The starting design is a nanobody (VHH) modelled against a DUF370 domain-containing protein from Eubacteriales. Every structure and every effect on binding described here is a computational prediction, not a measurement.

Target: MNIYFYKIKIVWVIDLYLHLGGDEIVNIKDIVAIMDIEKTTLSPLTREFLKMAEEEGFIKTIIDGEIPKSFIVAYKNGMQVIYLSPLSVTTLYRRYKKLEMLRRQAIG

Starting nanobody: QVQLVESGGGLVQAGGSLRLSCAASGFTSYIYNMRWYRQAPGKEREWVAAIMEIIGRTYYADSVKGRFTISRDNAKNTVYLQMNSLKPEDTAVYYCNVRAGSDTSPSQEYWGQGTQVTVSA

Modelled complex:
Amino acid sequence: MNIYFYKIKIVWVIDLYLHLGGDEIVNIKDIVAIMDIEKTTLSPLTREFLKMAEEEGFIKTIIDGEIPKSFIVAYKNGMQVIYLSPLSVTTLYRRYKKLEMLRRQAIG
Amino acid sequence: QVQLVESGGGLVQAGGSLRLSCAASGFTSYIYNMRWYRQAPGKEREWVAAIMEIIGRTYYADSVKGRFTISRDNAKNTVYLQMNSLKPEDTAVYYCNVRAGSDTSPSQEYWGQGTQVTVSA
């Protein structure tokens, strides 16, 4: 029995989660984009995107008593979810990059 | 000239109601969100309620949930704060806050002068 085949099959996929504020976390593998609401909604296209996403029921507001500063586009199990987070893009993106670096090192 | 004018403050007994208005005028840019803050004497200004214009969702501080309602008249660029079941702890100067910007201008934050709400025991 070749033990090398067993080592290949026991490769763990490391799940790393980004905290979006409140009690909400999301797996970093599911994140497509992290966007500043104020800056990106200066564009009518972004405003239309968010309005359509709200009408279609894709938006999840992270409840912690403040108006959102950022939105996160994610795909989970083939379904689009857009999170509205009270955290800044700067905070979220810095944390995301650290987690992504750790994931790449572990898979490496 | 960009202006925010609050109105509707006054003196009311505990358990009573007031409706605050904030009229926004002179804006040539997109208004992102409209918010209410309050500041009691000797305390930090605190957020009370907000409405996100793009999607129409409303947000409330825990201390006012179920008692206060924010709404907007889309035709008048006016935001309202309906305050029910008022308590002495709600006594404060209430401020309207607006963020507005455009494709060609950086967004800016605007504050009204405030309206006094006094709730007697």
């Amino acid at each position: 029995m070749n033990i090398y085949f067993y080592k290949i099959k026991i490769v763990w996929v490391i799940d790393l989660y980004l905290h979006l504020g409140g009690d909400e976390i999301v797996n970093i593998k599911d994140i497509v984009a992290i966007m500043d609401i104020e800056k990106t909604t200066l564009s009518p296209l972004t405003r239309e995107f968010l309005k359509m996403a709200e009408e279609e029921g894709f938006i999840k507001t992270i409840i912690d008593g403040e108006i959102p500063k950022s939105f996160i586009v994610a795909y989970k199990n083939g379904m689009q979810v857009i999170y509205l987070s009270p955290l800044s893009v700067t905070t979220l993106y810095r944390r995301y990059k650290k987690l992504e670096m750790l994931r790449r090192q572990a898979i490496g | 000239q960009v202006q925010l004018v609050e109105s509707g403050g006054g003196l009311v007994q505990a358990g009573g109601s007031l409706r605050l208005s904030c009229a926004a005028s002179g804006f040539t840019s997109y208004i992102y969100n409209m918010r209410w803050y309050r500041q009691a004497p000797g305390k930090e200004r605190e957020w009370v309620a907000a409405i996100m214009e793009i999607i129409g969702r409303t947000y409330y501080a825990d201390s006012v949930k179920g008692r206060f309602t924010i709404s907007r008249d889309n035709a008048k660029n006016t935001v309202y704060l309906q305050m029910n079941s008022l308590k002495p702890e709600d006594t404060a100067v209430y401020y309207c806050n607006v963020r507005a910007g455009s494709d060609t201008s950086p967004s800016q934050e605007y504050w009204g002068q405030g309206t006094q709400v006094t709730v007697s025991a």

Numbering runs sequentially along each chain. The binder's CDR1 rests Tyr30 on target Arg47, Tyr32 on Glu38 and Leu42, and Asn33 on Ile67. CDR2 contributes hydrophobic contacts and a salt bridge from Arg57 to target Glu54. Framework Trp47 lies against the target's Gly65 and Glu66, while Arg99 and Ser107 of CDR3 engage target Glu38.

Each mutant carries substitutions in the binder and is compared with the template, the best design so far.

## Mutant 1

Q: What does p.Ile54Arg + p.Ser105Pro do to the starting design?

A: Predicted binding is far weaker, and the template stays. Ile54 in CDR2 rests on target Thr41 and Arg47, while Ser105 in CDR3 grazes Leu42. The mutant has no reliable pose. Arginine may be repelled by target Arg47, or proline may strain the loop.

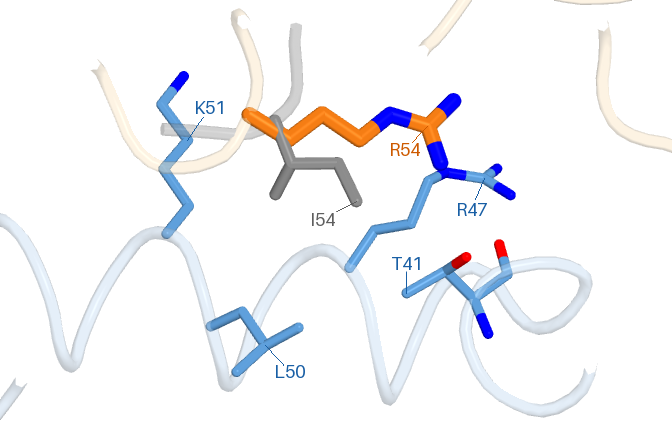
Binder p.Ile54Arg overlaid on the earlier pose, with the old side chain gray, the new one orange and target Thr41, Arg47, Leu50 and Lys51 blue. Throughout, dashed lines are the polar contacts of just the one model drawn; the description keeps to bonds found in a majority of the models.

## Mutant 2

Q: How does p.Met52Ile + p.Gln108Arg fare?

A: The pair is predicted to be damaging and is dropped. Met52 in CDR2 lies against target Ile37, whereas Gln108 in CDR3 has no lasting contact. The mutant's placement is uncertain, so the contacts cannot assign blame.

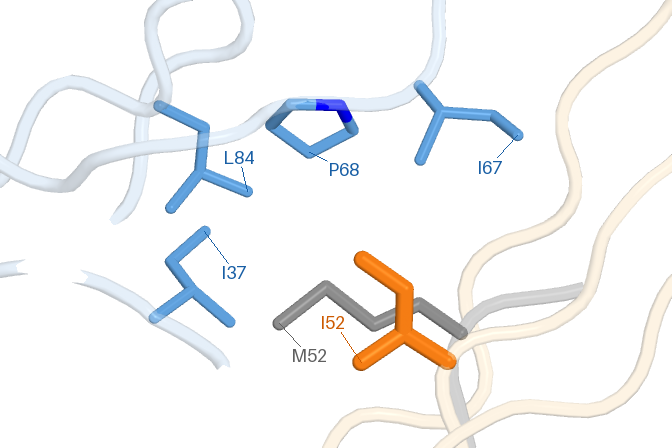
Binder p.Met52Ile with target Ile37, Ile67, Pro68 and Leu84.

## Mutant 3

Q: What follows from p.Arg99Gln in CDR3?

A: The mutant is less likely to bind, by the model, and is set aside. Arg99 forms a salt bridge with target Glu38, which neutral glutamine cannot reproduce. No dependable pose emerges, suggesting that this charge pair helps anchor the binder.

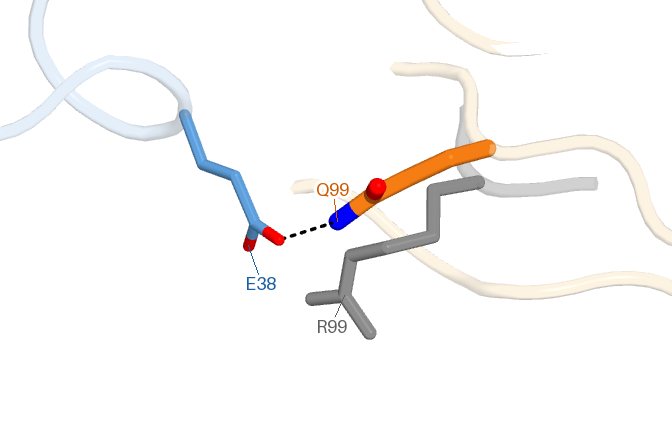
Binder p.Arg99Gln with target Glu38.

## Mutant 4

Q: What does p.Met52Ile do alone?

A: It is predicted to destabilize the complex and is not kept. Met52 reaches target Ile37, but with isoleucine the binder finds no convincing position. In this template, a shorter, branched side chain may fit less well than flexible methionine.

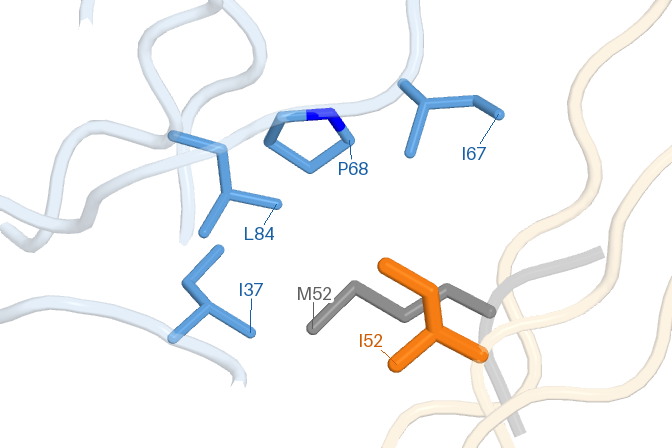
Binder p.Met52Ile near target Ile37, Ile67, Pro68 and Leu84.

## Mutant 5

Q: What is the effect of p.Arg35Ile + p.Gly101Asp?

A: Predicted binding weakens, so the template stands. Arg35 in CDR1 only brushes target Ile67, as Gly101 in CDR3 does Leu42, and the mutant cannot be placed with confidence. Such light contacts do not explain the loss.

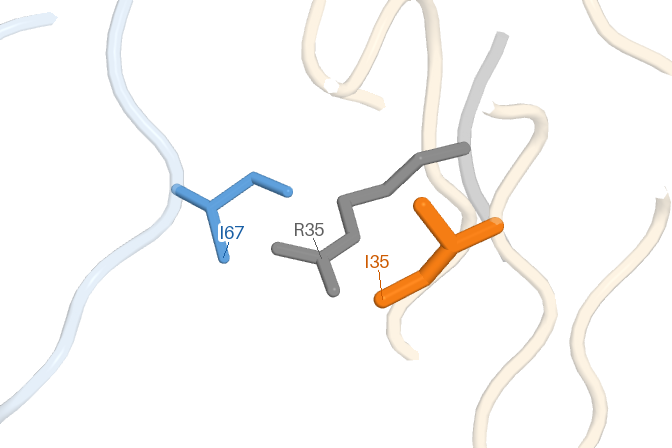
Binder p.Arg35Ile with target Ile67.

## Mutant 6

Q: How does CDR2 respond to p.Ile51Thr + p.Ile54Asp?

A: The pair is predicted to be tolerated, with too little change to replace the template. Position 51 has no stable contact either way. Asp54 gives up isoleucine's contact with target Arg47 but stays against Thr41 and hydrogen-bonds to it.

Elsewhere, binder Tyr32 gains a hydrogen bond to target Glu38, while binder Met52 and Ile55 lose some packing. Gains and losses may cancel, and the target's positive Arg47 and Lys51 plausibly make this spot friendlier to aspartate than to arginine.

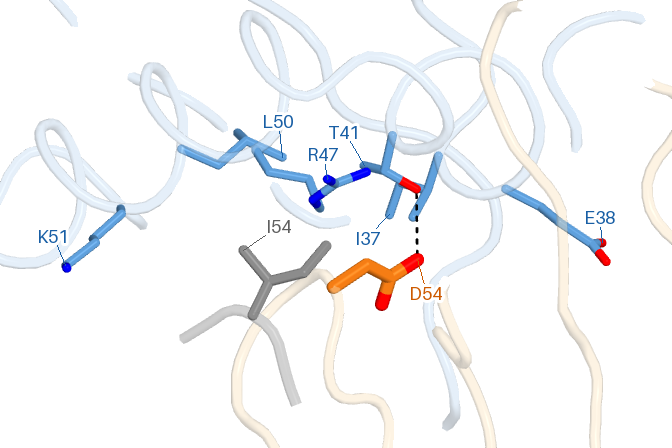
Binder p.Ile54Asp with target Ile37, Glu38, Thr41, Arg47, Leu50 and Lys51.

## Mutant 7

Q: What comes of p.Ile51Gln + p.Ser105Gly?

A: The combination is predicted to be severely damaging and is discarded. Ile51 has no regular target contact, Ser105 only skims target Leu42, and the mutant lacks a trustworthy pose. The cause may lie within the binder, in altered support for CDR2 or a looser CDR3.

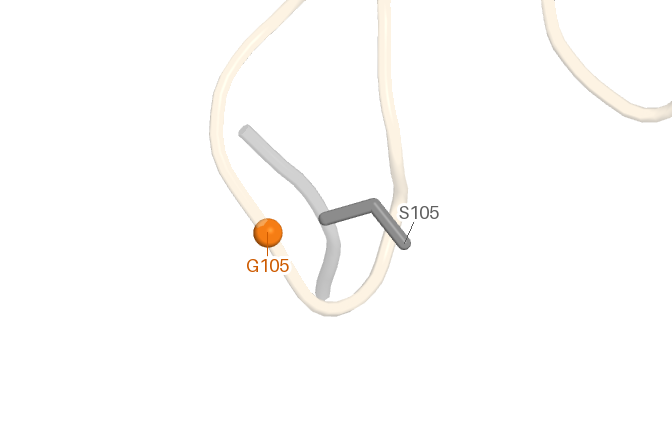
Binder p.Ser105Gly overlaid on the earlier pose, with no target residue close enough to draw.

## Mutant 8

Q: What does p.Asn33Ile in CDR1 bring?

A: It is predicted to stabilize the complex, and this mutant becomes the template. Both side chains touch target Ile67, but isoleucine offers a hydrocarbon surface in place of a polar amide, probably a better match.

The neighbors shift too. Binder Trp47 moves from target Gly65 and Glu66 onto Ile67, binder Tyr32 trades target Leu42 for Ile37, and binder Met52 gains target Pro68. Packing thus gathers on a hydrophobic patch.

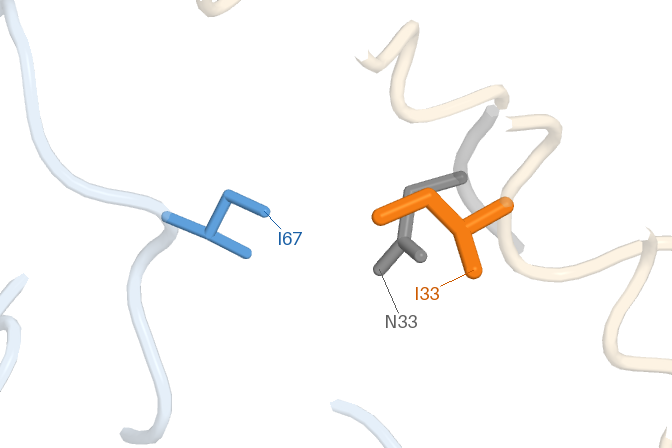
Binder p.Asn33Ile with target Ile67.

## Mutant 9

Q: How does p.Gln108Thr compare with the template, which now carries Ile33?

A: Predicted binding is essentially unchanged, and the substitution is not adopted. Neither side chain at this CDR3 position keeps contact with the target, consistent with a neutral polar swap mattering little.

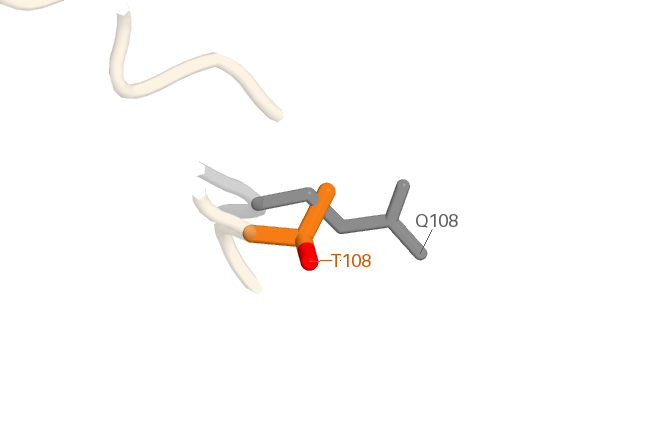
Binder p.Gln108Thr, with no target residue near enough to show.

## Mutant 10

Q: What happens with p.Tyr30Phe + p.Arg99Ile?

A: This mutant is much less likely to bind, by the model, and goes no further. Phe30 retains tyrosine's contact with target Arg47. Ile99, however, scarcely reaches target Glu38, which loses both the salt bridge and its hydrogen bond from binder Ser107. Added packing by binder Ile54 and Ile55 does not compensate.

The missing charge is the likelier cause, given mutant 3, although tyrosine's lost hydroxyl may contribute.

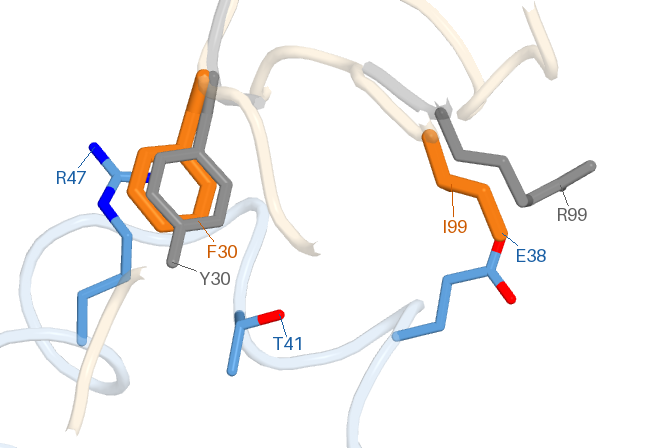
Binder p.Tyr30Phe + p.Arg99Ile with target Glu38, Thr41 and Arg47.

## Mutant 11

Q: What is the outcome of p.Tyr32His in CDR1?

A: Histidine is predicted to be tolerated without a clear gain, so the template keeps tyrosine. Tyr32 lies on target Ile37 and Glu38, and His32 on Glu38 and Leu42. Binder Met52 picks up Ile37, while binder Ser107 loses its hydrogen bond to Glu38. A smaller polar ring appears able to do a comparable job.

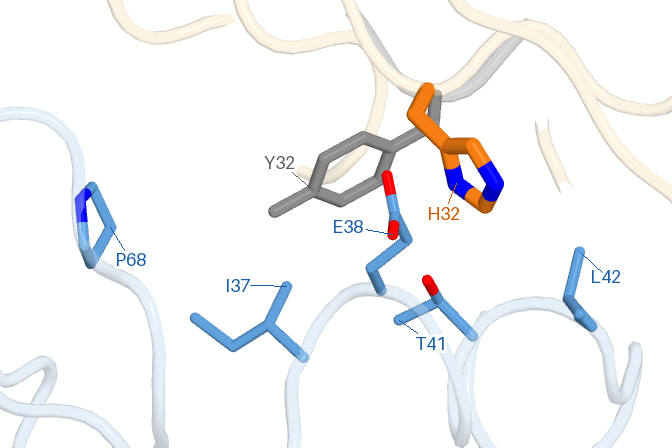
Binder p.Tyr32His with target Ile37, Glu38, Thr41, Leu42 and Pro68.

## Mutant 12

Q: Where does p.Tyr30Arg + p.Ser105Gly lead?

A: It is predicted to destabilize the complex greatly and is rejected. Tyr30 lies against target Arg47, Ser105 has at most a marginal contact, and no credible pose remains once they change. Arg30 could repel Arg47, but Gly105 also appears in mutant 7, so either may be responsible.

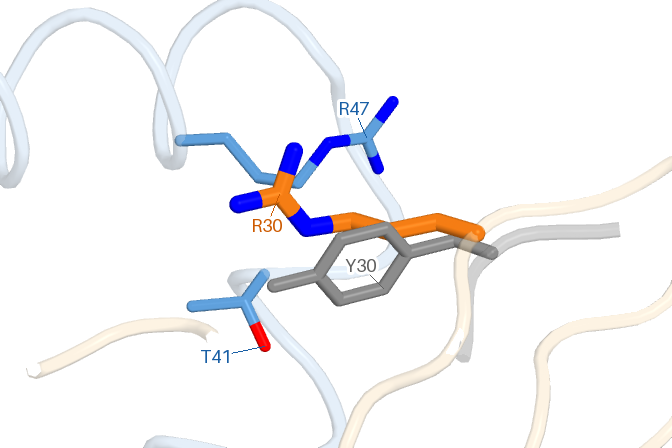
Binder p.Tyr30Arg overlaid on the earlier pose, with target Thr41 and Arg47.

## Mutant 13

Q: What does p.Ser102Thr in CDR3 change?

A: Predicted binding is weaker, and serine stays. Both residues make only glancing contact with target Leu42. Binder Arg35, Trp47 and Ile55 each gain a contact, while binder Tyr59 loses target Glu66. These shifts offer no clear explanation.

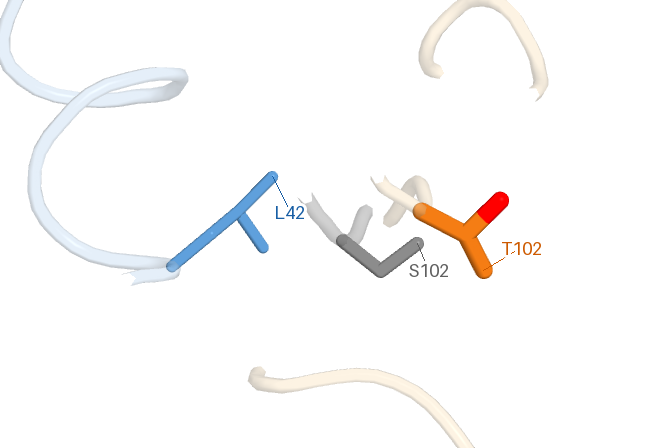
Binder p.Ser102Thr with target Leu42, the old binder overlaid on the new pose.

## Mutant 14

Q: How does p.Tyr30Glu + p.Met52Val turn out?

A: The pair is predicted to be highly damaging and is left behind. The template sets Tyr30 on target Arg47 and Met52 on Pro68, whereas the mutant has no well-defined pose. Glutamate could in principle pair with Arg47, but it removes a broad ring, and valine shrinks a hydrophobic contact. Either loss could matter.

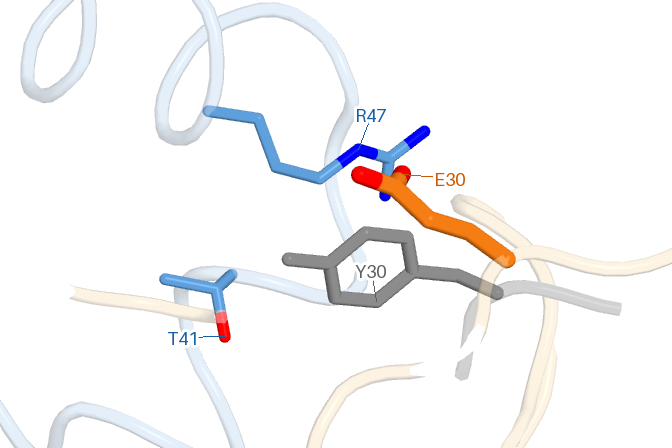
Binder p.Tyr30Glu overlaid on the earlier pose, with target Thr41 and Arg47.

## Mutant 15

Q: What results from p.Ser29Thr + p.Met52Ile?

A: The pair is predicted to be advantageous and joins Ile33 in the template. Position 29 in CDR1 has no persistent target contact before or after. Ile52 keeps methionine's contact with target Pro68, and binder Ile54 loses target Leu50, so the contacts do not explain the gain.

The same p.Met52Ile is predicted to harm the starting design. Repacking around Ile33 may now suit isoleucine, or Thr29 may help shape CDR1. Neither substitution is tested alone on this background.

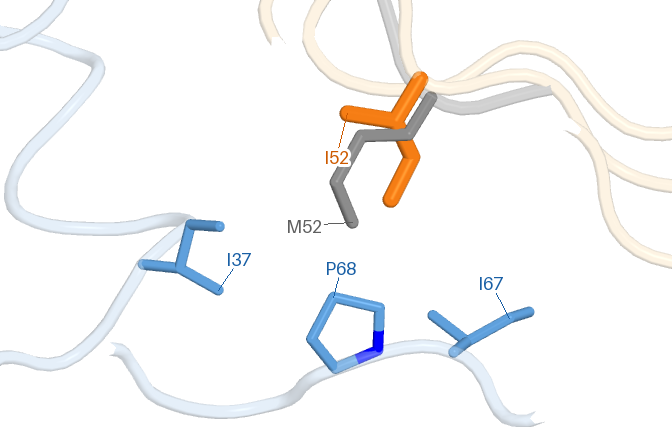
Binder p.Met52Ile with target Ile37, Ile67 and Pro68.

## Mutant 16

Q: What does p.Tyr32Ile + p.Gly56Ser do to this template?

A: Predicted binding is much weaker, and neither substitution is retained. Ile32 touches target Glu38 and Leu42, where tyrosine touches Ile37 and Glu38. Position 56 in CDR2 has no steady partner either way. Binder Ala50 gains target Ile67, and binder Ser107 loses its hydrogen bond to Glu38.

The tolerated His32 shows much the same shifts, so they are an unlikely explanation. Position 32 may need a ring, or CDR2 may need glycine's backbone freedom.

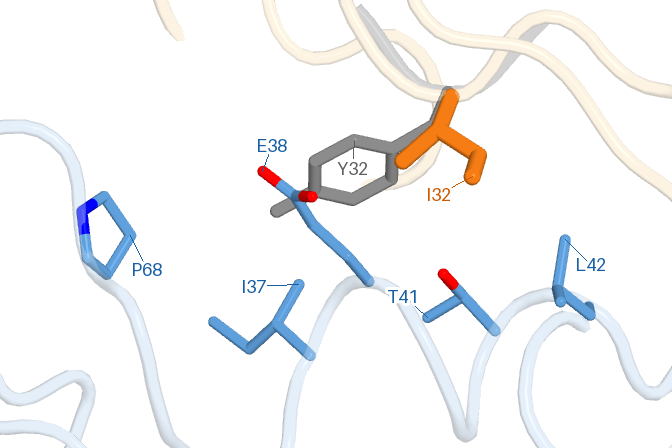
Binder p.Tyr32Ile with target Ile37, Glu38, Thr41, Leu42 and Pro68.

## The resulting design

The best design overall is mutant 15, carrying p.Ser29Thr + p.Asn33Ile + p.Met52Ile. Its predicted binding is far stronger than the starting design's, although the modelled interface is only moderately certain.

Final nanobody: QVQLVESGGGLVQAGGSLRLSCAASGFTTYIYIMRWYRQAPGKEREWVAAIIEIIGRTYYADSVKGRFTISRDNAKNTVYLQMNSLKPEDTAVYYCNVRAGSDTSPSQEYWGQGTQVTVSA

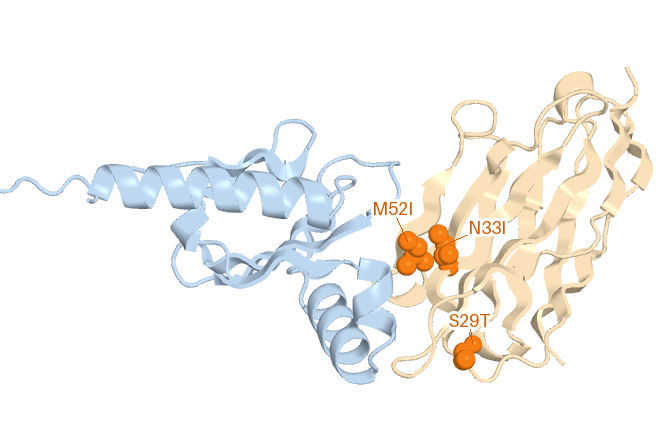
The whole final complex, with the target pale blue, the binder pale orange and side chains that differ from the start as orange spheres.

## What this target wants

The predictions favor hydrophobic coverage of target Ile67 and Pro68, supplied by binder Ile33, Trp47, Ile52 and Tyr59. Isoleucine at 33 has the clearest support, while the preference at 52 depends on the rest of the binder. Nearby, binder Ile55 covers target Ile37 and Leu84.

They also favor a positive partner for target Glu38, namely binder Arg99, accompanied by a ring at 32, either tyrosine or histidine. Binder Arg57 forms a second salt bridge, with target Glu54, and the backbone of binder Asp103 hydrogen-bonds to that of target Leu42, though neither position is varied. Beside target Arg47, the safest choices are tyrosine at binder position 30 and isoleucine or possibly aspartate at 54.

The predictions argue against neutralizing binder Arg99 or putting threonine at 102. More tentatively, because the evidence comes from paired substitutions, they discourage arginine facing target Arg47 and replacement of binder Gly56 or Ser105.